Mutating a minibinder against a GreA/GreB C-terminal domain protein

The binder covered a patch of strands and loops, plus one flank of a long helix, on a Parcubacteria protein containing a transcription elongation factor GreA/GreB C-terminal domain. All structures here were modeled and all binding effects computed from them, with nothing measured.

Target sequence: MNQERKKVLLNRLGKYLVQSRENADRSQKTLQYYAEQALSSWSIAGERKHAETELKLTQGLLEKAQMIRREVTASSEASLVRVFPPCFVVIELEGNKKKENRFYFLEVGSQIPGLKMISPSSPLGQAILNKRVGEHFSCEVETATISGTIKKIE

Starting binder, 87 residues: SEDEREIRRLILTLEDLFVLSGVEDEEEQREVVRIMRRIYERLKRLDRRSRRRFRRVLREALRIIARNQPNAVRLIRELLRIIERLR

Folding the sequences together gives this model.
Amino acid sequence: MNQERKKVLLNRLGKYLVQSRENADRSQKTLQYYAEQALSSWSIAGERKHAETELKLTQGLLEKAQMIRREVTASSEASLVRVFPPCFVVIELEGNKKKENRFYFLEVGSQIPGLKMISPSSPLGQAILNKRVGEHFSCEVETATISGTIKKIE
Amino acid sequence: SEDEREIRRLILTLEDLFVLSGVEDEEEQREVVRIMRRIYERLKRLDRRSRRRFRRVLREALRIIARNQPNAVRLIRELLRIIERLR
């Protein structure tokens, strides 16, 4: 991934990671509180189960963000010939009001606040994977075809 | 299961559409609603635990999309109402 794109991504991800760690820590403390109290009340037992579910969610989000950081940190800064994760991609869509689209292309495809991301597992991701600058791509989504050209790989 | 694989594919398709277009015009909005209804029908076929897990994942994804694209908040609320009908 291009050095500047990598720095921007890691900075935004770093802020999200701080928040994700705080959320997981808070969920853990809430679970510990209700687990210690659960022997005394049926209402506390229900709150414990909710806290367990919330902890699994917040831990899962933290783990995904950590996986994205590892993927990006391990990436080469050398120029890419073909679209391959992790990278930053610019495409130009055909016959569309919004022609140019820009996004990160990451193996661990997860929505992160403030970042546009596409996974190689998505229909668009599969259509652009291994394409060179200037190559045409086409993918079918439900009742529409999305097509365009790779403009830049960073 | 096949239903779970299709639900994952449909969620990724939904996310692709939001990244590409922001789902601004009426035809794009109808496409997204159709995708959500298909997710809903597949979710009904799952056991209760799996349904709740996919619903939470989908809810979180939609909330992040709304934060990234404020002009889509009204549409996202409509999509959320569709999945909240499940028990």

In the starting model, binder helix 1 lay across target F103, I118 and L124, with its D16 hydrogen-bonded to target S122 and the L124 backbone. Helix 2 faced target E142 and T143, while helix 3 reached the long helix and the Q111 to G114 loop. Below, residues belong to the binder unless marked as the target's.

The first candidate, S21L/G22E/R67E, was predicted to be helpful and became the current lead. In the loop after helix 1, E22 rested against target K98, which glycine had only grazed, and an acid plausibly suited this lysine-rich stretch. L21 found no stable partner and E67 loosened contact with target P113, so position 22 was the likeliest contributor.

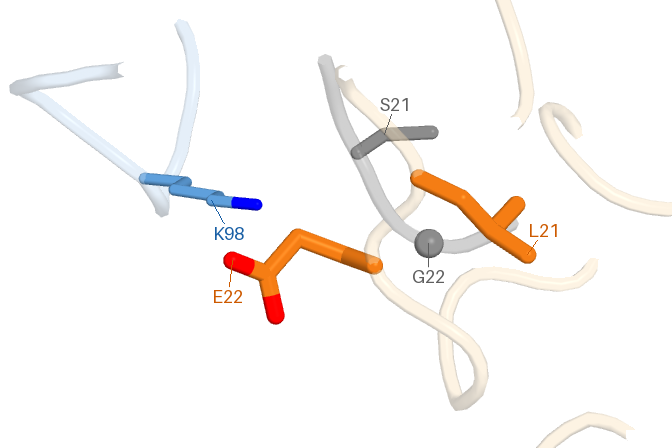
G22E and S21L near target K98, with old side chains gray, new ones orange and target residues blue. In every panel, a dashed line is a polar contact in that particular model; the text counts only contacts that most of the models share.

With D16N/E31M/I64V/I65L, computed binding went down. N16 kept the hydrogen bonds to target S122 and L124 but no longer touched I118. M31 traded hydrogen bonds around target T143 for nonpolar contact, V64 kept its partners, and L65 drew away from target Q111. Any of these shifts could have contributed.

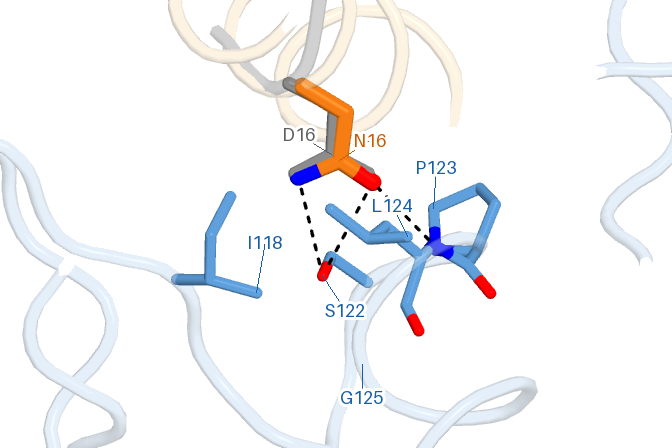
D16N beside target I118, S122 and L124.

D16Q/E31Y/E60K was predicted to be strongly deleterious. The model could not place this binder reliably, so its contacts were unknown. The mutations removed an acid from each of the first three helices, and the longer Q16 may have fitted poorly where aspartate had reached the target backbone.

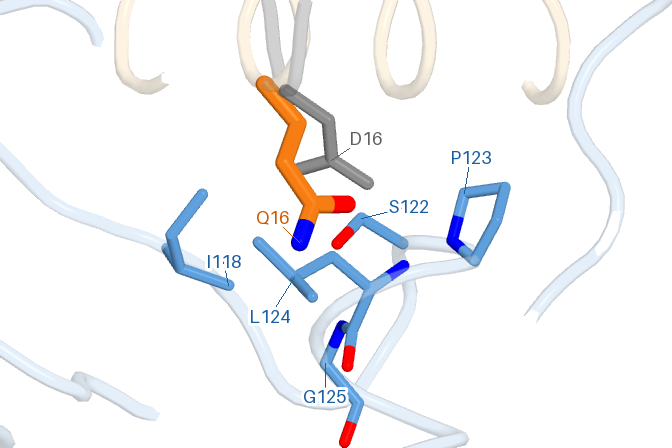
D16Q laid onto the earlier design's pose, near target S122 and L124.

Predicted affinity was higher for V23D/E31I/V57I/A61V, which became the current lead. I31 gave up the hydrogen bonds around target T143 and simply leaned on E142. D23 and V61 had no lasting target contact, and I57 only skimmed target L57. The gain may have been indirect, since L17 now met target V141 and N68 added a hydrogen bond to the target L115 backbone.

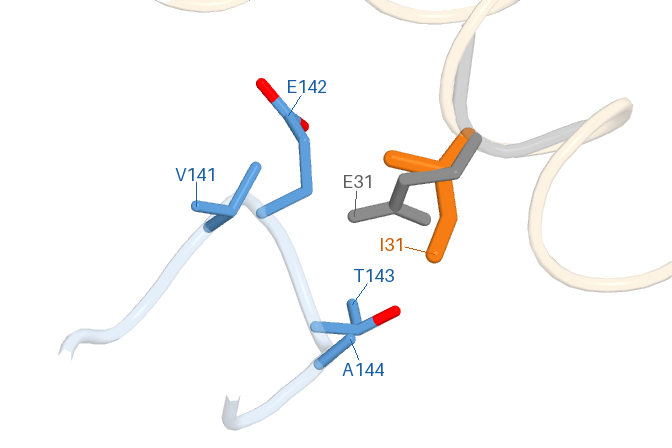
E31I next to target E142 and T143.

L17I/E22D/I31D/N68I was predicted to be harmful. In helix 3, N68 had hydrogen-bonded to the backbone of target I112, G114 and L115, which an isoleucine side chain cannot do. The shorter D22 lost the salt bridge that E22 had by then formed with target K99. Both losses were plausible causes, whereas I17 still reached target V141 and D31 bonded to target T143.

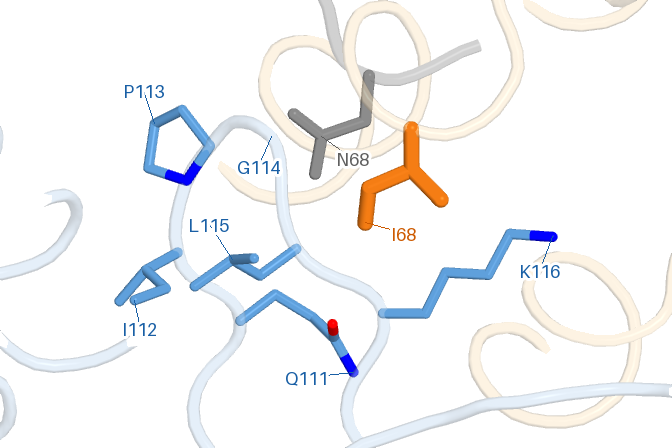
N68I against the target loop from Q111 to K116.

Computed binding fell sharply with L10I/T13V/I31E/E60R. E31 hovered near target V141 to A144 without regaining its original hydrogen bonds, and R60 moved from target L61 to L57. V13 added contact with target V141, and I10 hardly reached the target. The E22 salt bridge also disappeared, but no single change clearly explained so large a drop.

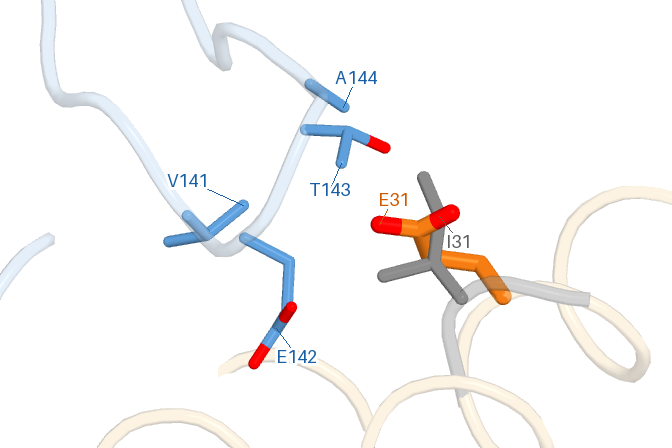
I31E facing target V141 to A144.

For D16Q/D25V/R49K/I57V, predicted affinity was much lower. Q16 still hydrogen-bonded to target S122 and L124 but lost I118, and nearby L12 came off target S121 and S122. The extra methylene may have displaced helix 1. V25 and K49 made no persistent contact, while V57 touched target L57.

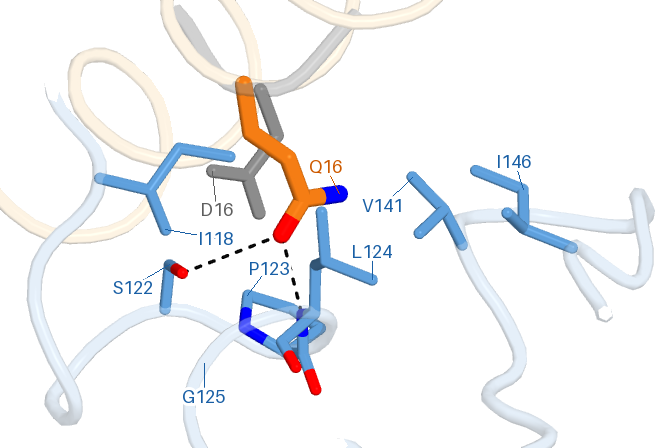
D16Q among target I118, S122, P123 and L124.

I31L/I35V/R49Y/I57L was predicted to be beneficial and took over as the current lead. L31 spread across target V141, E142 and A144, where isoleucine had reached only E142, and V35 kept its contact with target E142. L57 settled against the target's own L57, and Y49 removed a positive charge near target K56. Better nonpolar fit and less repulsion were both reasonable explanations.

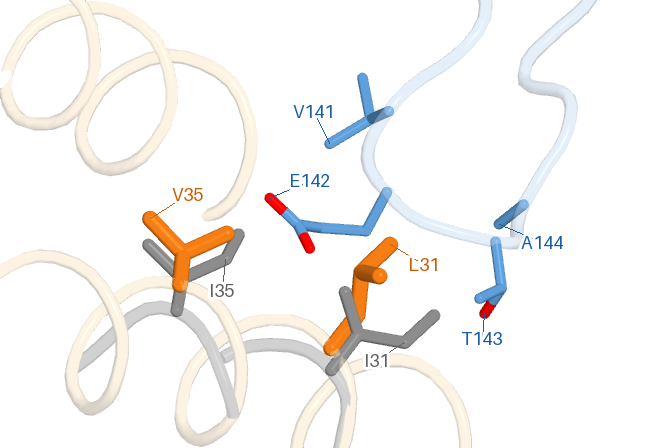
I31L and I35V beside target V141, E142 and A144.

L20Y/R38Q/Q69F lowered computed binding. L20 had nestled among target L93, N101, L124 and I146. Tyrosine, perhaps too bulky there, kept only I146 and turned toward target K97. Q38 reduced the salt bridge with target E142 to a hydrogen bond, and F69 lost a hydrogen bond to target Q111. E15 also lost its bonds to target S110 and Q111.

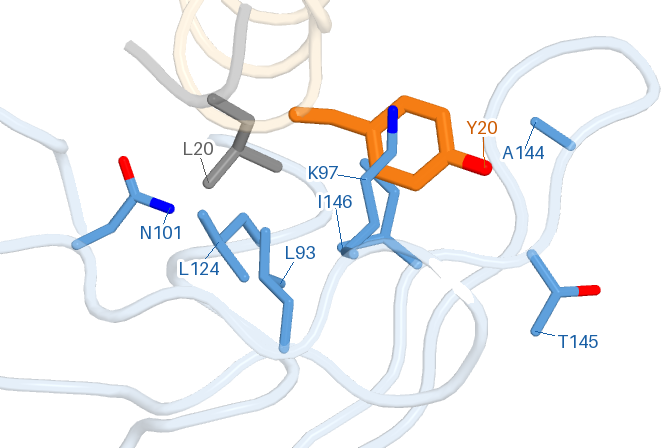
L20Y near target L93, K97, L124 and I146.

The candidate L31E/V35I/Y49R/P70R was predicted to be very harmful. The binder shifted on the target, leaving none of the mutated positions in stable contact. Helix 2 thus lost the hold of positions 31 and 35 around target E142, though the contacts did not reveal which mutation caused the move.

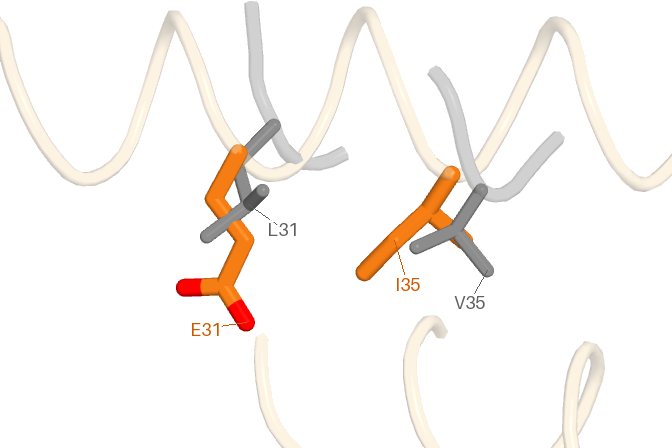
L31E and V35I with the old binder laid onto the new pose, where no target residue is close enough to draw.

Predicted affinity dropped with L14V/Y49R/L57K/L80E. R49 sat near target K49, and K57 exchanged a leucine-to-leucine contact for a place near target K64, suggesting repulsion from the long helix. Positions 14 and 80 lay off the interface, although removing leucines there could have weakened the binder's fold.

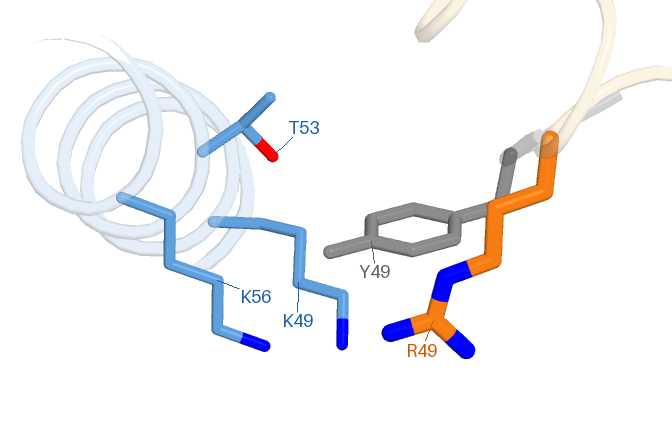
Y49R near target K49, T53 and K56.

F18M/E22V/R34I/Q69E was predicted to be neutral, so the current lead stayed. V22 kept contact with target K99 but not K97, I34 lay against target E142 as arginine had, and M18 remained marginal. E69 swapped a hydrogen bond to target Q111 for a salt bridge with K116, so gains and losses may have canceled.

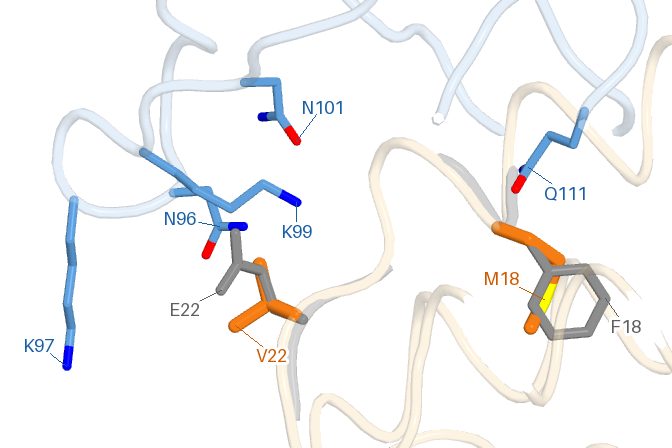
E22V and F18M, with target K97, K99 and Q111.

L12R/E22M/Y49R was predicted to be deleterious. R12 gained a hydrogen bond to the target G109 backbone but left S121 and brought its charge near target K64. M22 retained only target K99, and R49 paired with target E52 while sitting close to K56. Added positive charge near lysines may have outweighed the new bonds.

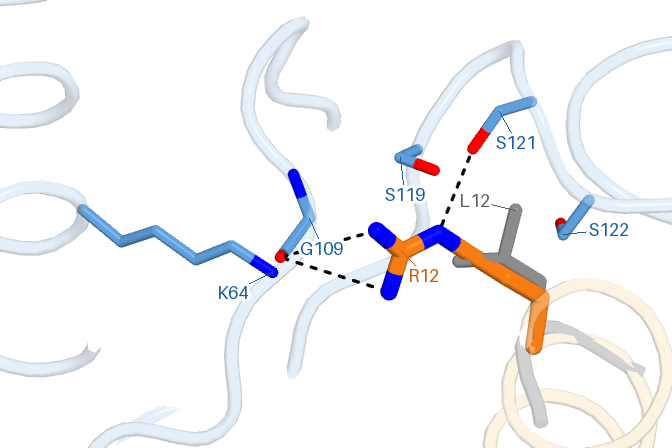
L12R among target K64, G109, S121 and S122.

Computed binding also went down for E22G/L31I/Y49R/L57R. G22 lost most contact with the target's lysine loop, and I31 retreated from target V141 and A144. R57 still touched target L57 but, like lysine before it, approached target K64. R49 had no regular partner.

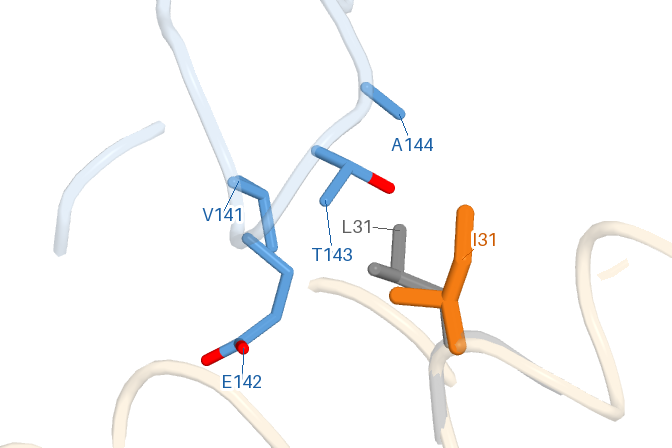
L31I beside target V141, E142 and A144.

With L10Q/L17N/R34K/R38A, predicted affinity was lower. A38 could not form the salt bridge to target E142, and polar N17 largely let go of target V141, both plausible costs. K34 moved from target E142 to a hydrogen bond with T143, and Q10 stayed off the interface.

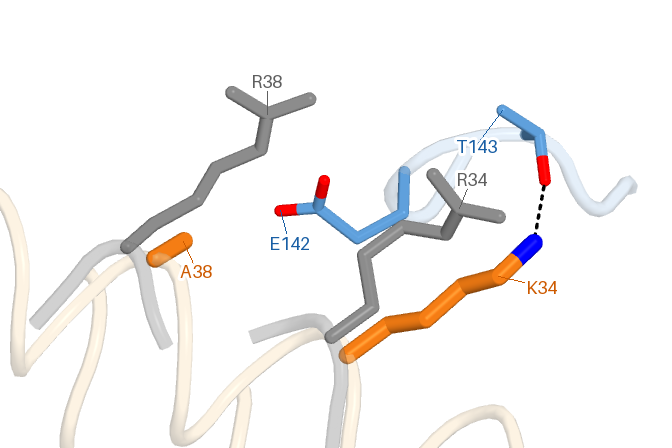
R34K and R38A opposite target E142 and T143.

E28I/L31E/Y49R was predicted to be harmless, without displacing the current lead. This time E31 hydrogen-bonded to target T143, apparently compensating for the lost leucine contacts. I28 had no lasting contact, and R49 again lay near target K49. This argued against blaming L31E or Y49R alone for the earlier losses.

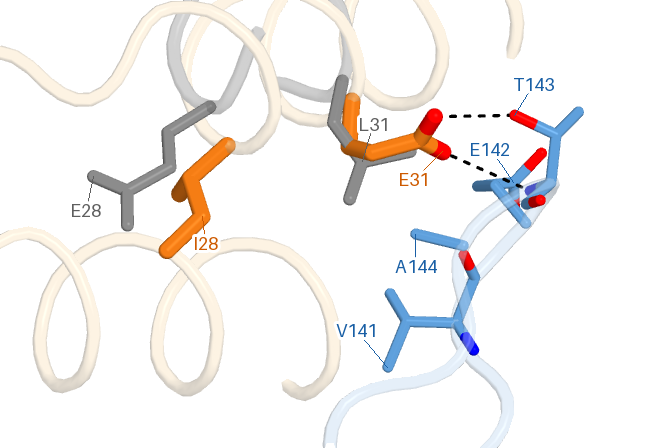
L31E and E28I, with target V141 to A144.

The best design overall came from the I31L/I35V/R49Y/I57L candidate, with a confidently modeled interface and much higher predicted affinity than the start. In total it carried S21L/G22E/V23D/E31L/I35V/R49Y/V57L/A61V/R67E.

Final binder: SEDEREIRRLILTLEDLFVLLEDEDEEEQRLVVRVMRRIYERLKRLDRYSRRRFRRLLREVLRIIAENQPNAVRLIRELLRIIERLR

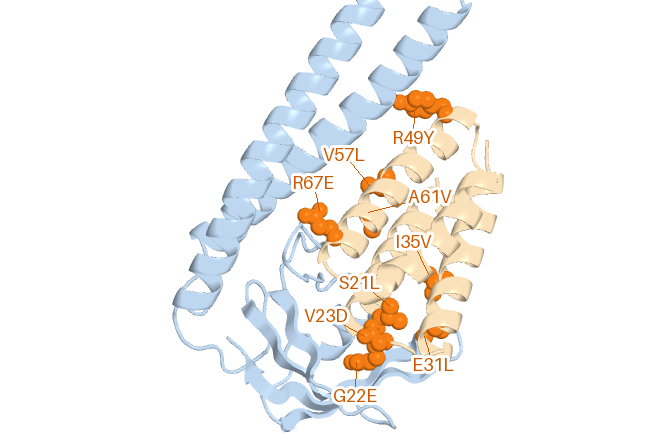
The final complex, with the target pale blue, the binder pale orange and side chains that differ from the start as orange spheres.

Because mutations always came in groups, the preferences of this target remained inferences. On helix 1, the predictions favored a short acid, D16, for target S122 and the L124 backbone, surrounded by aliphatic side chains: L12 on target S121 and S122, L17 on V141, V19 on F103 and I118, and L20 between L93, L124 and I146. E15 bonded to target S110 and Q111, and those bonds vanished in several losing candidates. Glutamate suited position 22 beside the target's lysine loop, though valine was tolerated in one combination.

On helix 2, the predictions favored R38 to pair with target E142 and leucine at 31, where glutamate could also serve when it reached target T143. On helix 3, they favored L57 against target L57 and the N68 amide for the target's I112 to L115 backbone, alongside the untested R56 salt bridge to target E54. They argued against amides at 16, tyrosine at 20, losing the polar groups at 38 or 68, and positive charges at 12 or 57 near target K64.